Researcher: What surface does this binder cover?

Modeller: A mostly loop-built patch of an isochorismatase family protein from Bacillales. The binder is an 88-residue minibinder that meets it with two helices and their connecting loop. All structures and outcomes here are computed, not measured.

Researcher: The target sequence is: MDKLSLDFQKTVLLLIDLQKGIVPIPGGKEVVEKASMLIQQFRKNNGFIGFVCVDFHDGLDYLIPITDTPVRKTNRSKDWAEFVPELGVLKEDYKVIKRQWGAFFGTDLDLQLRRRGIDTIVLCGIATNIGVESTAREAFQLGYQQIFITDAMASFTQEEHEASCSYIFPKIGRIRNAQDLLLSVKENSKDENE

The starting binder, our first template, is: NEELERLKRRAKAAVKELSERMMAIYNGGISNDEDAMSDDSIKEMMEDLTKAREYLRRSDAAEARGEAPSSEDLARARSLLEKIEKRL

Co-folded model of the target and the binder:
Amino acid sequence: MDKLSLDFQKTVLLLIDLQKGIVPIPGGKEVVEKASMLIQQFRKNNGFIGFVCVDFHDGLDYLIPITDTPVRKTNRSKDWAEFVPELGVLKEDYKVIKRQWGAFFGTDLDLQLRRRGIDTIVLCGIATNIGVESTAREAFQLGYQQIFITDAMASFTQEEHEASCSYIFPKIGRIRNAQDLLLSVKENSKDENE
Amino acid sequence: NEELERLKRRAKAAVKELSERMMAIYNGGISNDEDAMSDDSIKEMMEDLTKAREYLRRSDAAEARGEAPSSEDLARARSLLEKIEKRL
Repeated sequence: MDKLSLDFQKTVLLLIDLQKGIVPIPGGKEVVEKASMLIQQFRKNNGFIGFVCVDFHDGLDYLIPITDTPVRKTNRSKDWAEFVPELGVLKEDYKVIKRQWGAFFGTDLDLQLRRRGIDTIVLCGIATNIGVESTAREAFQLGYQQIFITDAMASFTQEEHEASCSYIFPKIGRIRNAQDLLLSVKENSKDENE
Repeated sequence: NEELERLKRRAKAAVKELSERMMAIYNGGISNDEDAMSDDSIKEMMEDLTKAREYLRRSDAAEARGEAPSSEDLARARSLLEKIEKRL
């Protein structure tokens, strides 16, 4: 397994649904901690960052599938879709609001990445097998190279998380942990040839 | 251990139920009904469930080493699961 080498001019860090209503799942705080480390590295290297959240306009755009499971009566707090403050999201940061599991469909994400010459996605977030995997499958079909930071991901169960990491991600990209990314960035920065 | 296995099944059922509620909100399907469960309530139950599962994980590890699970850990997991189940 080769050391990771990033071209920050062609790579986006994409963070899926690190929002107040979703982070409370098991392992969610650890995901935010790892994501914060990745954010700091991308900022230091002037890399592009995409902050993705899921939200809905008015209820007519909900995803309401017919399934064999009982209907659940739930409600959302007003801040459900807000990014958690630990991420340090700035007013100027690029944000994507998705209305579905994947981050590309119905958003300007592909437009932004293409116009910036980005061909590689460093992907993390919640949930591994839902919004993260859906985004990964979209990105694969659109022709992006992908690096999955799997210790910056979580799902409702470890089994669901492991299913994506074992059966899907290896077929469409490279798996690394946050420390591997930090080490490869550190090695590249030693060159200091401006 | 029969109690450990019962608690593990109850925890698995709670995970399923809470994840389905989070998925309903994630897909947007919310309710204005007075008895609708809020994401704040789901958050609190998820925190309790995480604690309960940790106690059960420690008990599994003890059994894998040939040791008896701590009766205190099992009681703590049971108490947390009962609290969750009453709210569900």

What comes of serine 19 to valine with tyrosine 26 to valine, in the binder's first helix?

Modeller: Ser19 touches target Phe156. Tyr26 hydrogen-bonds to target Asp17 and Lys98, in a pocket lined by Ile22, Val54, Trp101 and Ile130. The modelled interaction gets weaker. Val19 keeps its contact, but Val26 only grazes the pocket, probably because it is too short.

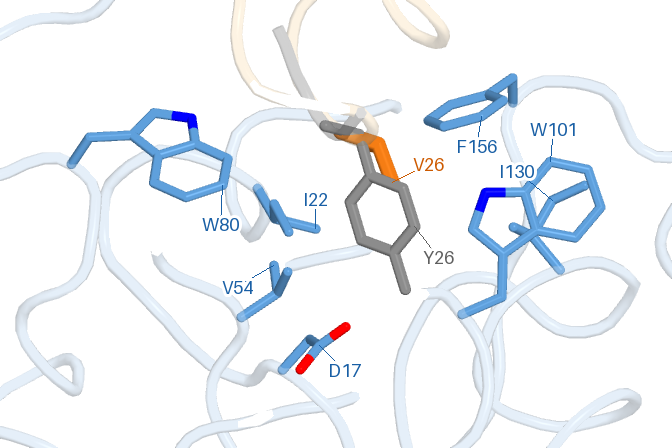
Tyrosine 26 to valine, with the old side chain gray, the new one orange, and target residues including Asp17 and Trp101 blue. The close-ups each come from a single predicted structure, whose polar contacts are dashed; the description keeps to bonds found in a majority of the models.

Researcher: And binder glutamate 17 to valine with isoleucine 25 to leucine?

Modeller: Glu17 forms a salt bridge with target Arg72, and Ile25 rests against target Thr74, Arg76 and Trp80. The score is about level, so the template stays. Val17 loses the bridge, while Leu25 adds target Asn75, perhaps compensating.

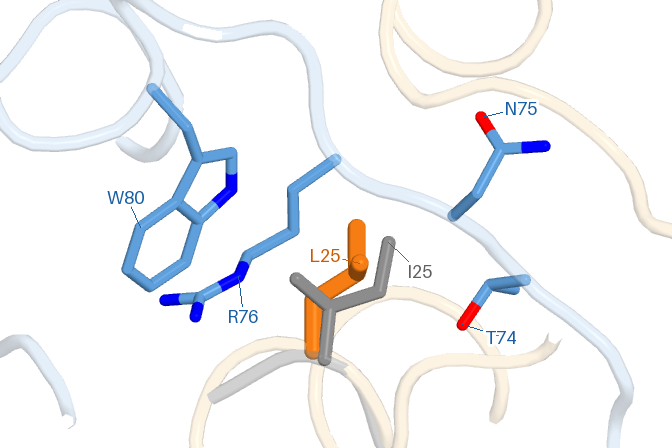
Isoleucine 25 to leucine, beside target Thr74, Asn75, Arg76 and Trp80.

Researcher: What about tyrosine 26 to glutamate with alanine 36 to histidine?

Modeller: Tyr26 fills the pocket, and Ala36, in the binder's loop, touches target Lys73 and Thr74. This design is far inferior by the score. Glu26 puts a negative charge near target Asp17, which likely repels it, and His36 retains only the Lys73 contact.

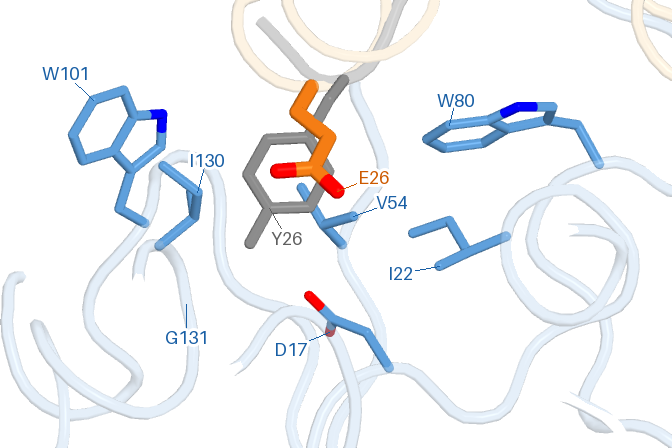
Tyrosine 26 to glutamate, with target Asp17, Val54 and Trp101.

Researcher: Serine 31 to aspartate, together with methionine 46 to alanine?

Modeller: Ser31 touches target Lys73 and pairs backbones with Thr74. Met46, on the second helix, covers target Ile25 and Pro26. Predicted binding is weaker. Asp31 trades its old partners for a hydrogen bond to target Tyr62, and Ala46 hardly reaches the target. Either loss could be responsible.

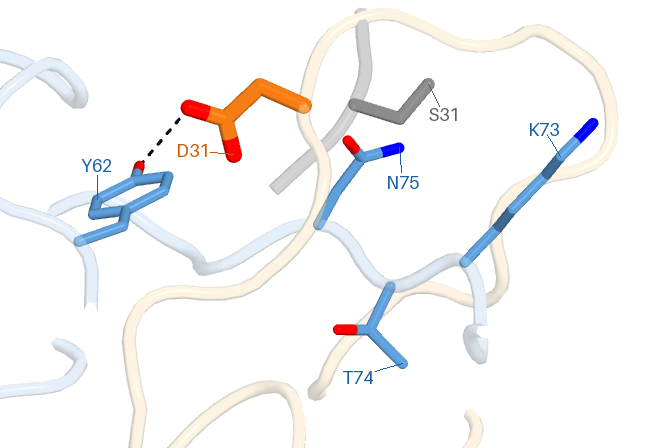
Serine 31 to aspartate, near target Tyr62, Lys73 and Thr74.

Researcher: How do tyrosine 26 to leucine and asparagine 27 to tyrosine fare?

Modeller: Beside the pocket-filling Tyr26, Asn27 hydrogen-bonds to target Trp101 and the Leu63 backbone. The pair is inferior by the score. Leu26 keeps only target Val54, and Tyr27 lies against target Pro65 and Val71. Nonpolar contact seems a poor replacement for those hydrogen bonds.

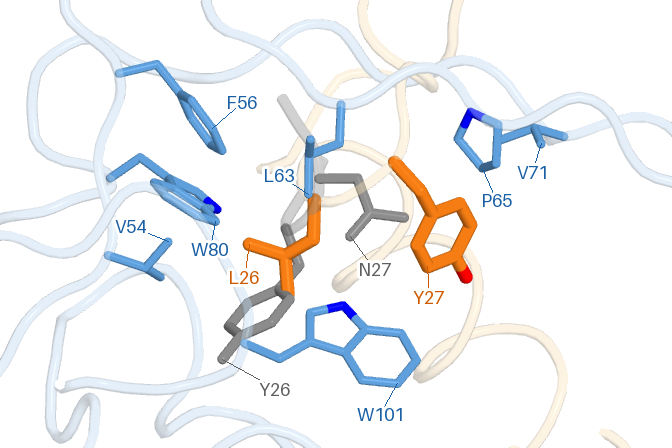
Tyrosine 26 to leucine and asparagine 27 to tyrosine, with target Val54, Pro65 and Val71.

Researcher: Take alanine 36 to glutamine with lysine 43 to leucine.

Modeller: Ala36 sits against target Lys73 and Thr74, and Lys43 against target Pro24. The modelled interaction weakens. The new side chains add target Asn75 and Ile25, respectively, but binder Arg21, Met22 and Ile30 lose contacts, which may outweigh the gains.

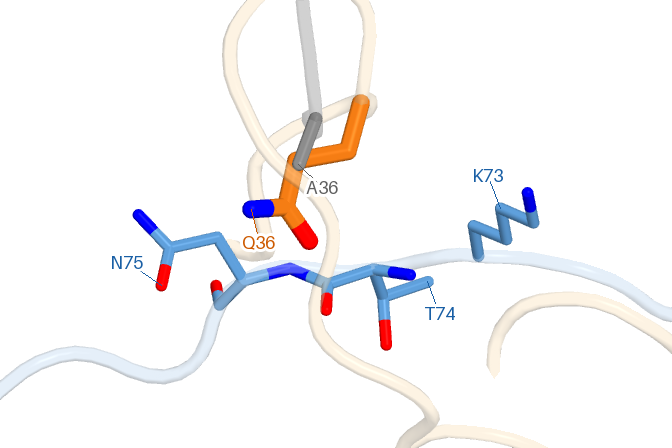
Alanine 36 to glutamine, beside target Lys73, Thr74 and Asn75.

Researcher: What follows from isoleucine 30 to valine with aspartate 33 to glutamate?

Modeller: Ile30 touches target Tyr62, Asn75 and Arg76, while Asp33 forms a salt bridge with target Lys73. Predicted binding is essentially unchanged, and neither substitution is kept. Val30 gives up Arg76 and Glu33 preserves the bridge, so these conservative changes appear tolerated.

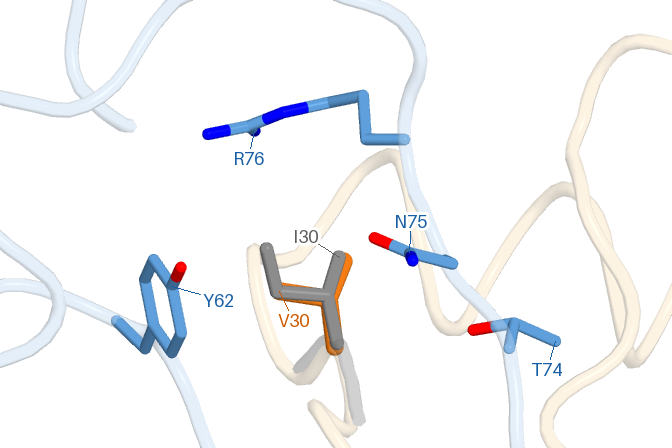
Isoleucine 30 to valine, near target Tyr62, Asn75 and Arg76.

Researcher: Suppose aspartate 33 to glutamate comes with asparagine 27 to tryptophan.

Modeller: Asp33 pairs with target Lys73, and Asn27 links target Leu63 and Trp101. The modelled interaction gets much weaker. Trp27 touches Trp101 without the old hydrogen bonds, and binder Tyr26 loses target Lys98 and Ile130. Glu33 keeps its bridge and appears tolerated in the previous step, so the bulky tryptophan is the likelier cause.

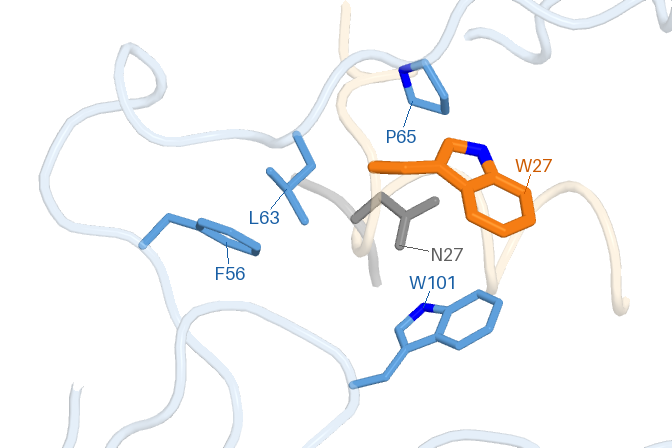
Asparagine 27 to tryptophan, with target Leu63 and Trp101.

Researcher: And glycine 29 to glutamine with aspartate 39 to alanine?

Modeller: The Gly29 backbone bonds to target Thr74. Asp39 hydrogen-bonds to target Asn75 and Ser77 and touches Arg76 and Trp80. This variant is predicted to bind more weakly. Gln29 turns to target Leu63 and Ile64, and Ala39 retains just Arg76, probably loosening the hold on that target loop.

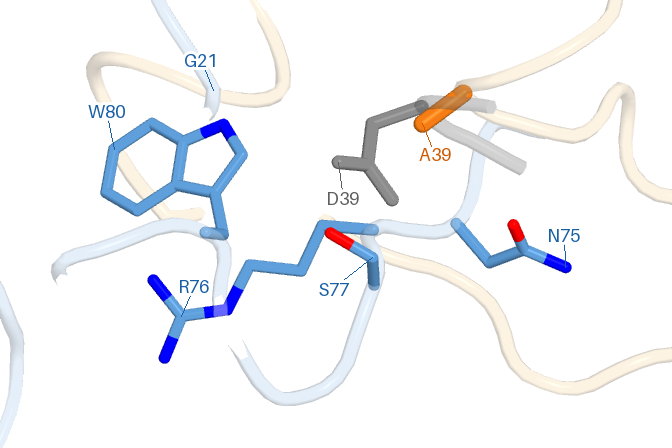
Aspartate 39 to alanine, beside target Asn75, Arg76 and Ser77.

Researcher: What of arginine 21 to glutamine with glycine 28 to phenylalanine?

Modeller: Arg21 touches target Thr74 and the similarly charged Arg72, and the Gly28 backbone bonds to target Tyr62. By the score, the result is far inferior. Gln21 keeps only Arg72. Phe28 reaches target Ile64 and Val71, but binder Asn27 and Ile30 lose contacts, suggesting that the ring distorts the turn.

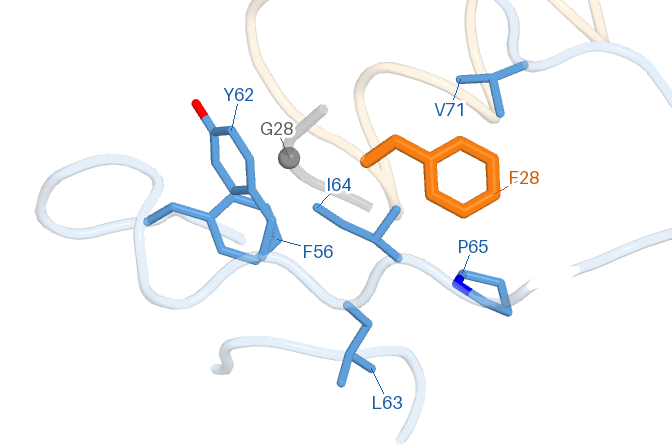
Glycine 28 to phenylalanine, near target Tyr62, Ile64 and Val71.

Researcher: Methionine 23 to arginine, plus isoleucine 30 to methionine?

Modeller: Met23 nestles among target Trp101, Ile130 and Phe156, and Ile30 meets target Tyr62, Asn75 and Arg76. Binding is predicted to be much weaker. Met30 adds target Thr74. Arg23 gains a salt bridge to target Glu160 but leaves Trp101 and Ile130, and binder Tyr26 loses its bond to target Lys98. Charge probably suits this hydrophobic patch poorly.

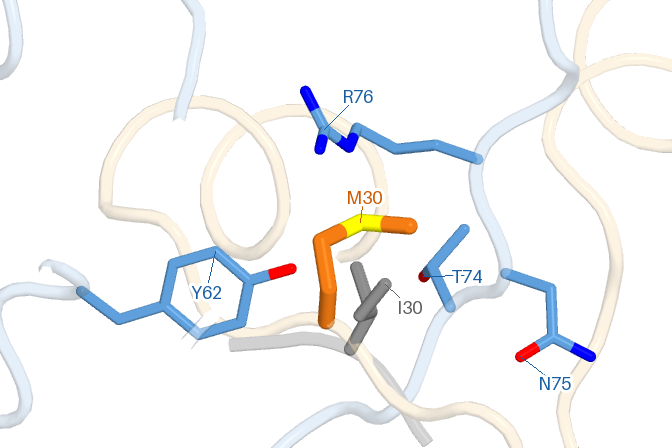
Isoleucine 30 to methionine, with target Tyr62, Thr74 and Arg76.

Researcher: How about arginine 21 to phenylalanine with isoleucine 30 to aspartate?

Modeller: Arg21 lies against target Arg72 and Thr74, and Ile30 against target Tyr62, Asn75 and Arg76. The design is superior by the score and becomes the template. Phe21 keeps both partners without the like charge, while Asp30 touches Tyr62 and hydrogen-bonds to the Arg76 backbone. Both plausibly suit this positively charged loop, though their effects cannot be separated.

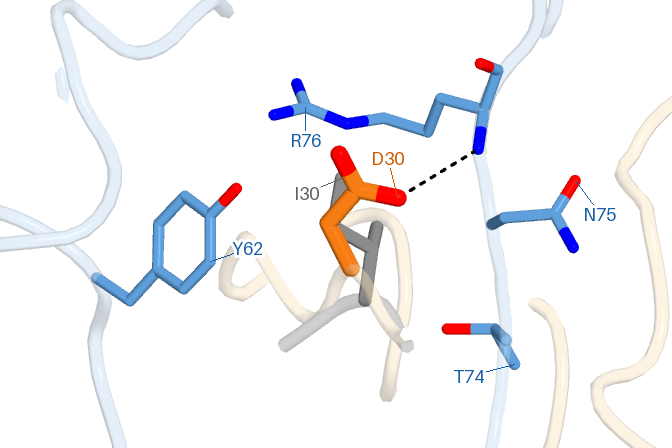
Isoleucine 30 to aspartate, beside target Tyr62 and Arg76.

Researcher: From there, phenylalanine 21 to tyrosine with glycine 28 to methionine?

Modeller: Phe21 covers target Arg72 and Thr74, and Gly28 bonds to target Tyr62. The modelled interaction gets weaker. Tyr21 holds the same partners, but Met28 merely brushes the surface and binder Asn27 loses target Leu63. Again, the turn may need glycine's flexibility.

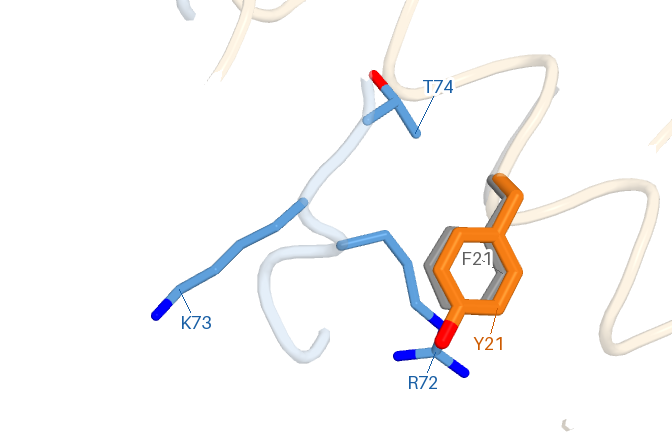
Phenylalanine 21 to tyrosine, near target Arg72, Lys73 and Thr74.

Researcher: What happens with binder isoleucine 25 to leucine and aspartate 39 to serine?

Modeller: Ile25 contacts target Thr74, Arg76 and Trp80, and Asp39 bonds to target Asn75 and Ser77. The design is predicted to bind more tightly, so both substitutions enter the template. Leu25 and Ser39 preserve those interactions, and binder Tyr26 settles against target Asp17. Leucine's earlier appearance in a neutral pair hints that serine matters, but the contacts offer no clear explanation.

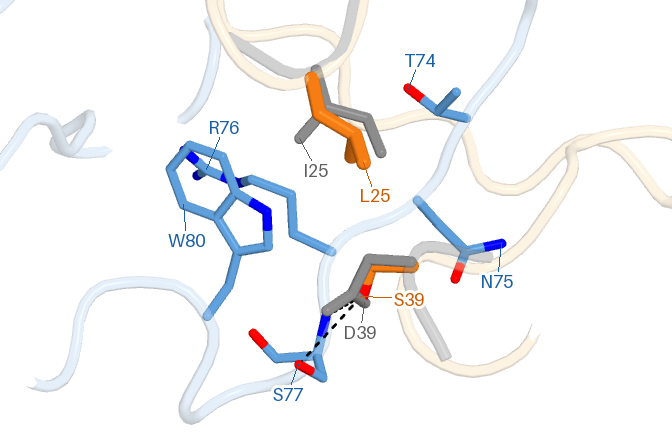
Aspartate 39 to serine and isoleucine 25 to leucine, with target Thr74, Ser77 and Trp80.

Researcher: And glutamate 20 to tryptophan with methionine 46 to tyrosine?

Modeller: Glu20 forms a salt bridge with target Arg72, and Met46 now touches target Pro24, Ile25 and Phe156. The score hardly moves, and the template stands. Trp20 lies against target Thr69 and Arg72, while Tyr46 exchanges Phe156 for target Pro26. New contact may offset the lost bridge.

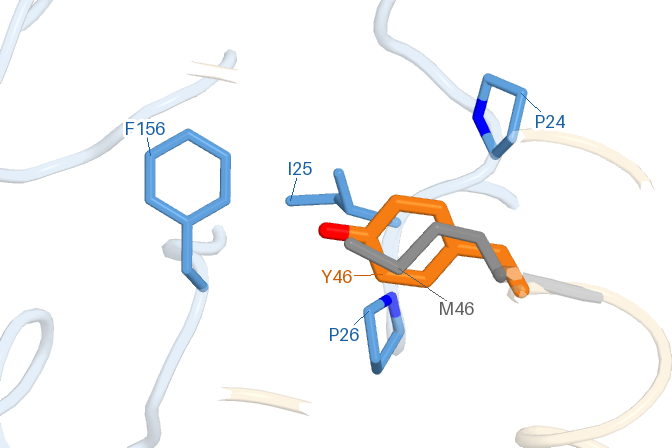
Methionine 46 to tyrosine, beside target Pro24, Ile25, Pro26 and Phe156.

Researcher: Consider methionine 22 to leucine with serine 31 to tyrosine.

Modeller: Met22 spans target Ile22 and Phe156, and Ser31 pairs backbones with target Thr74. This step is inferior by the score. Leu22 keeps only Phe156, and Tyr31 loses the backbone bond, as Asp31 does, so serine may help shape the binder's loop.

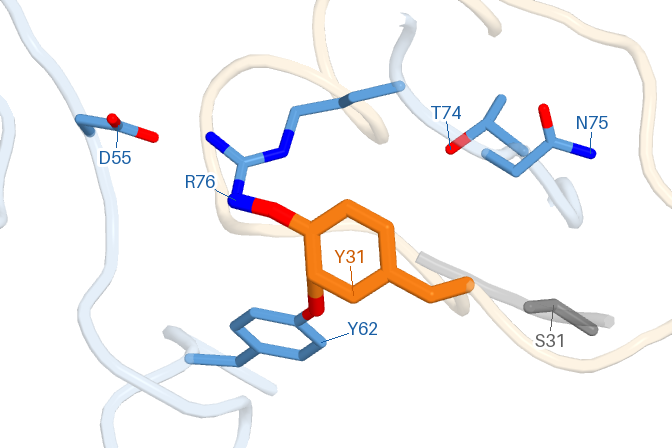
Serine 31 to tyrosine, near target Tyr62, Thr74 and Asn75.

Researcher: What about tyrosine 26 to phenylalanine with aspartate 40 to lysine?

Modeller: Tyr26 bonds to target Asp17 and Lys98, while Asp40 sits near the like charge of target Asp79. Predicted binding weakens. Lys40 finds no lasting partner, and Phe26 touches only target Ile22 and Phe156. The missing hydroxyl is the likely cause, since a bare ring cannot make those hydrogen bonds.

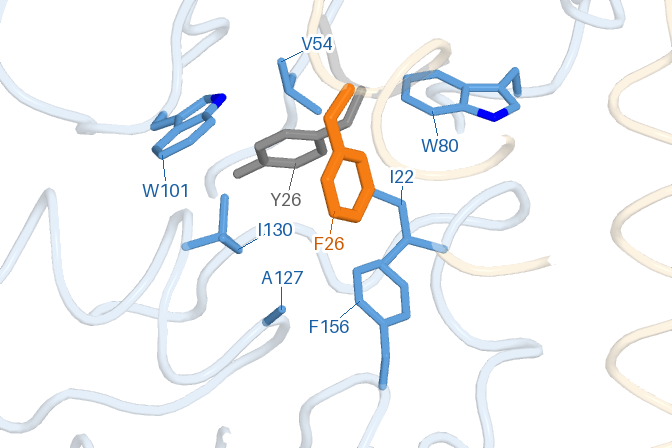
Tyrosine 26 to phenylalanine, with target Ile22, Trp101 and Phe156.

Researcher: And valine 15 to leucine with threonine 50 to valine?

Modeller: Val15 touches target Phe156, and Thr50 skims target Pro24, Ile25 and Pro26. The modelled interaction gets stronger, and both are kept. Leu15 and Val50 each meet Pro26, probably giving its nonpolar ring better cover. Elsewhere, binder Met22 regains target Ile25, and binder Gly28 and Asp30 gain contacts with target Arg76.

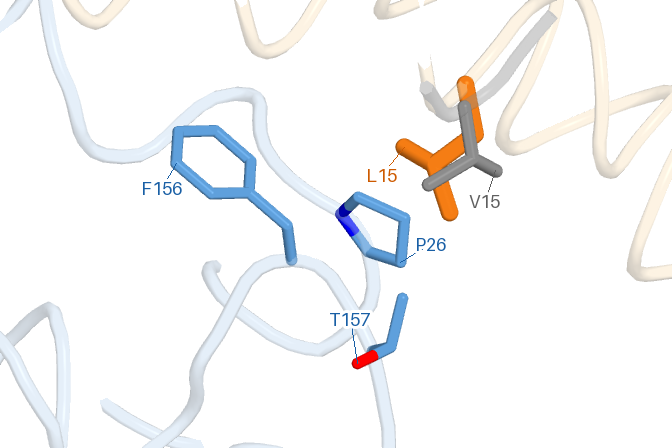
Valine 15 to leucine, beside target Pro26, Phe156 and Thr157.

Researcher: Which design is best overall?

Modeller: That template, which carries Leu15, Phe21, Leu25, Asp30, Ser39 and Val50. It is far superior to the start by the score, and its interface is predicted with confidence. Its sequence is: NEELERLKRRAKAALKELSEFMMALYNGGDSNDEDAMSSDSIKEMMEDLVKAREYLRRSDAAEARGEAPSSEDLARARSLLEKIEKRL

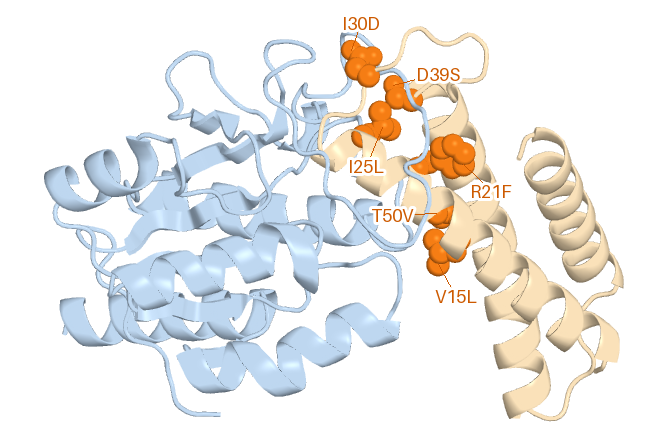
The final complex, with the target pale blue, the binder pale orange, and side chains that differ from the start as orange spheres.

Researcher: So what does this target want from a binder?

Modeller: The substitutions come in pairs, so individual preferences are inferences. The predictions favor tyrosine at binder position 26, its ring in the pocket and its hydroxyl reaching target Asp17 and Lys98. Around it they favor methionines at 22 and 23 for the hydrophobic patch, asparagine at 27 for hydrogen bonding, and glycines at 28 and 29 for the turn.

Along the target loop from Arg72 to Ser77, they favor binder Phe21 and Leu25 as nonpolar cover, acidic residues at 30 and 33, and small ones at 31, 36 and 39, with the serines maintaining hydrogen bonds. Aliphatic side chains at 15 and 50 suit target Pro26. They disfavor replacing binder Tyr26, especially with an acid, putting charge at 23, or adding bulk at 27 and 28.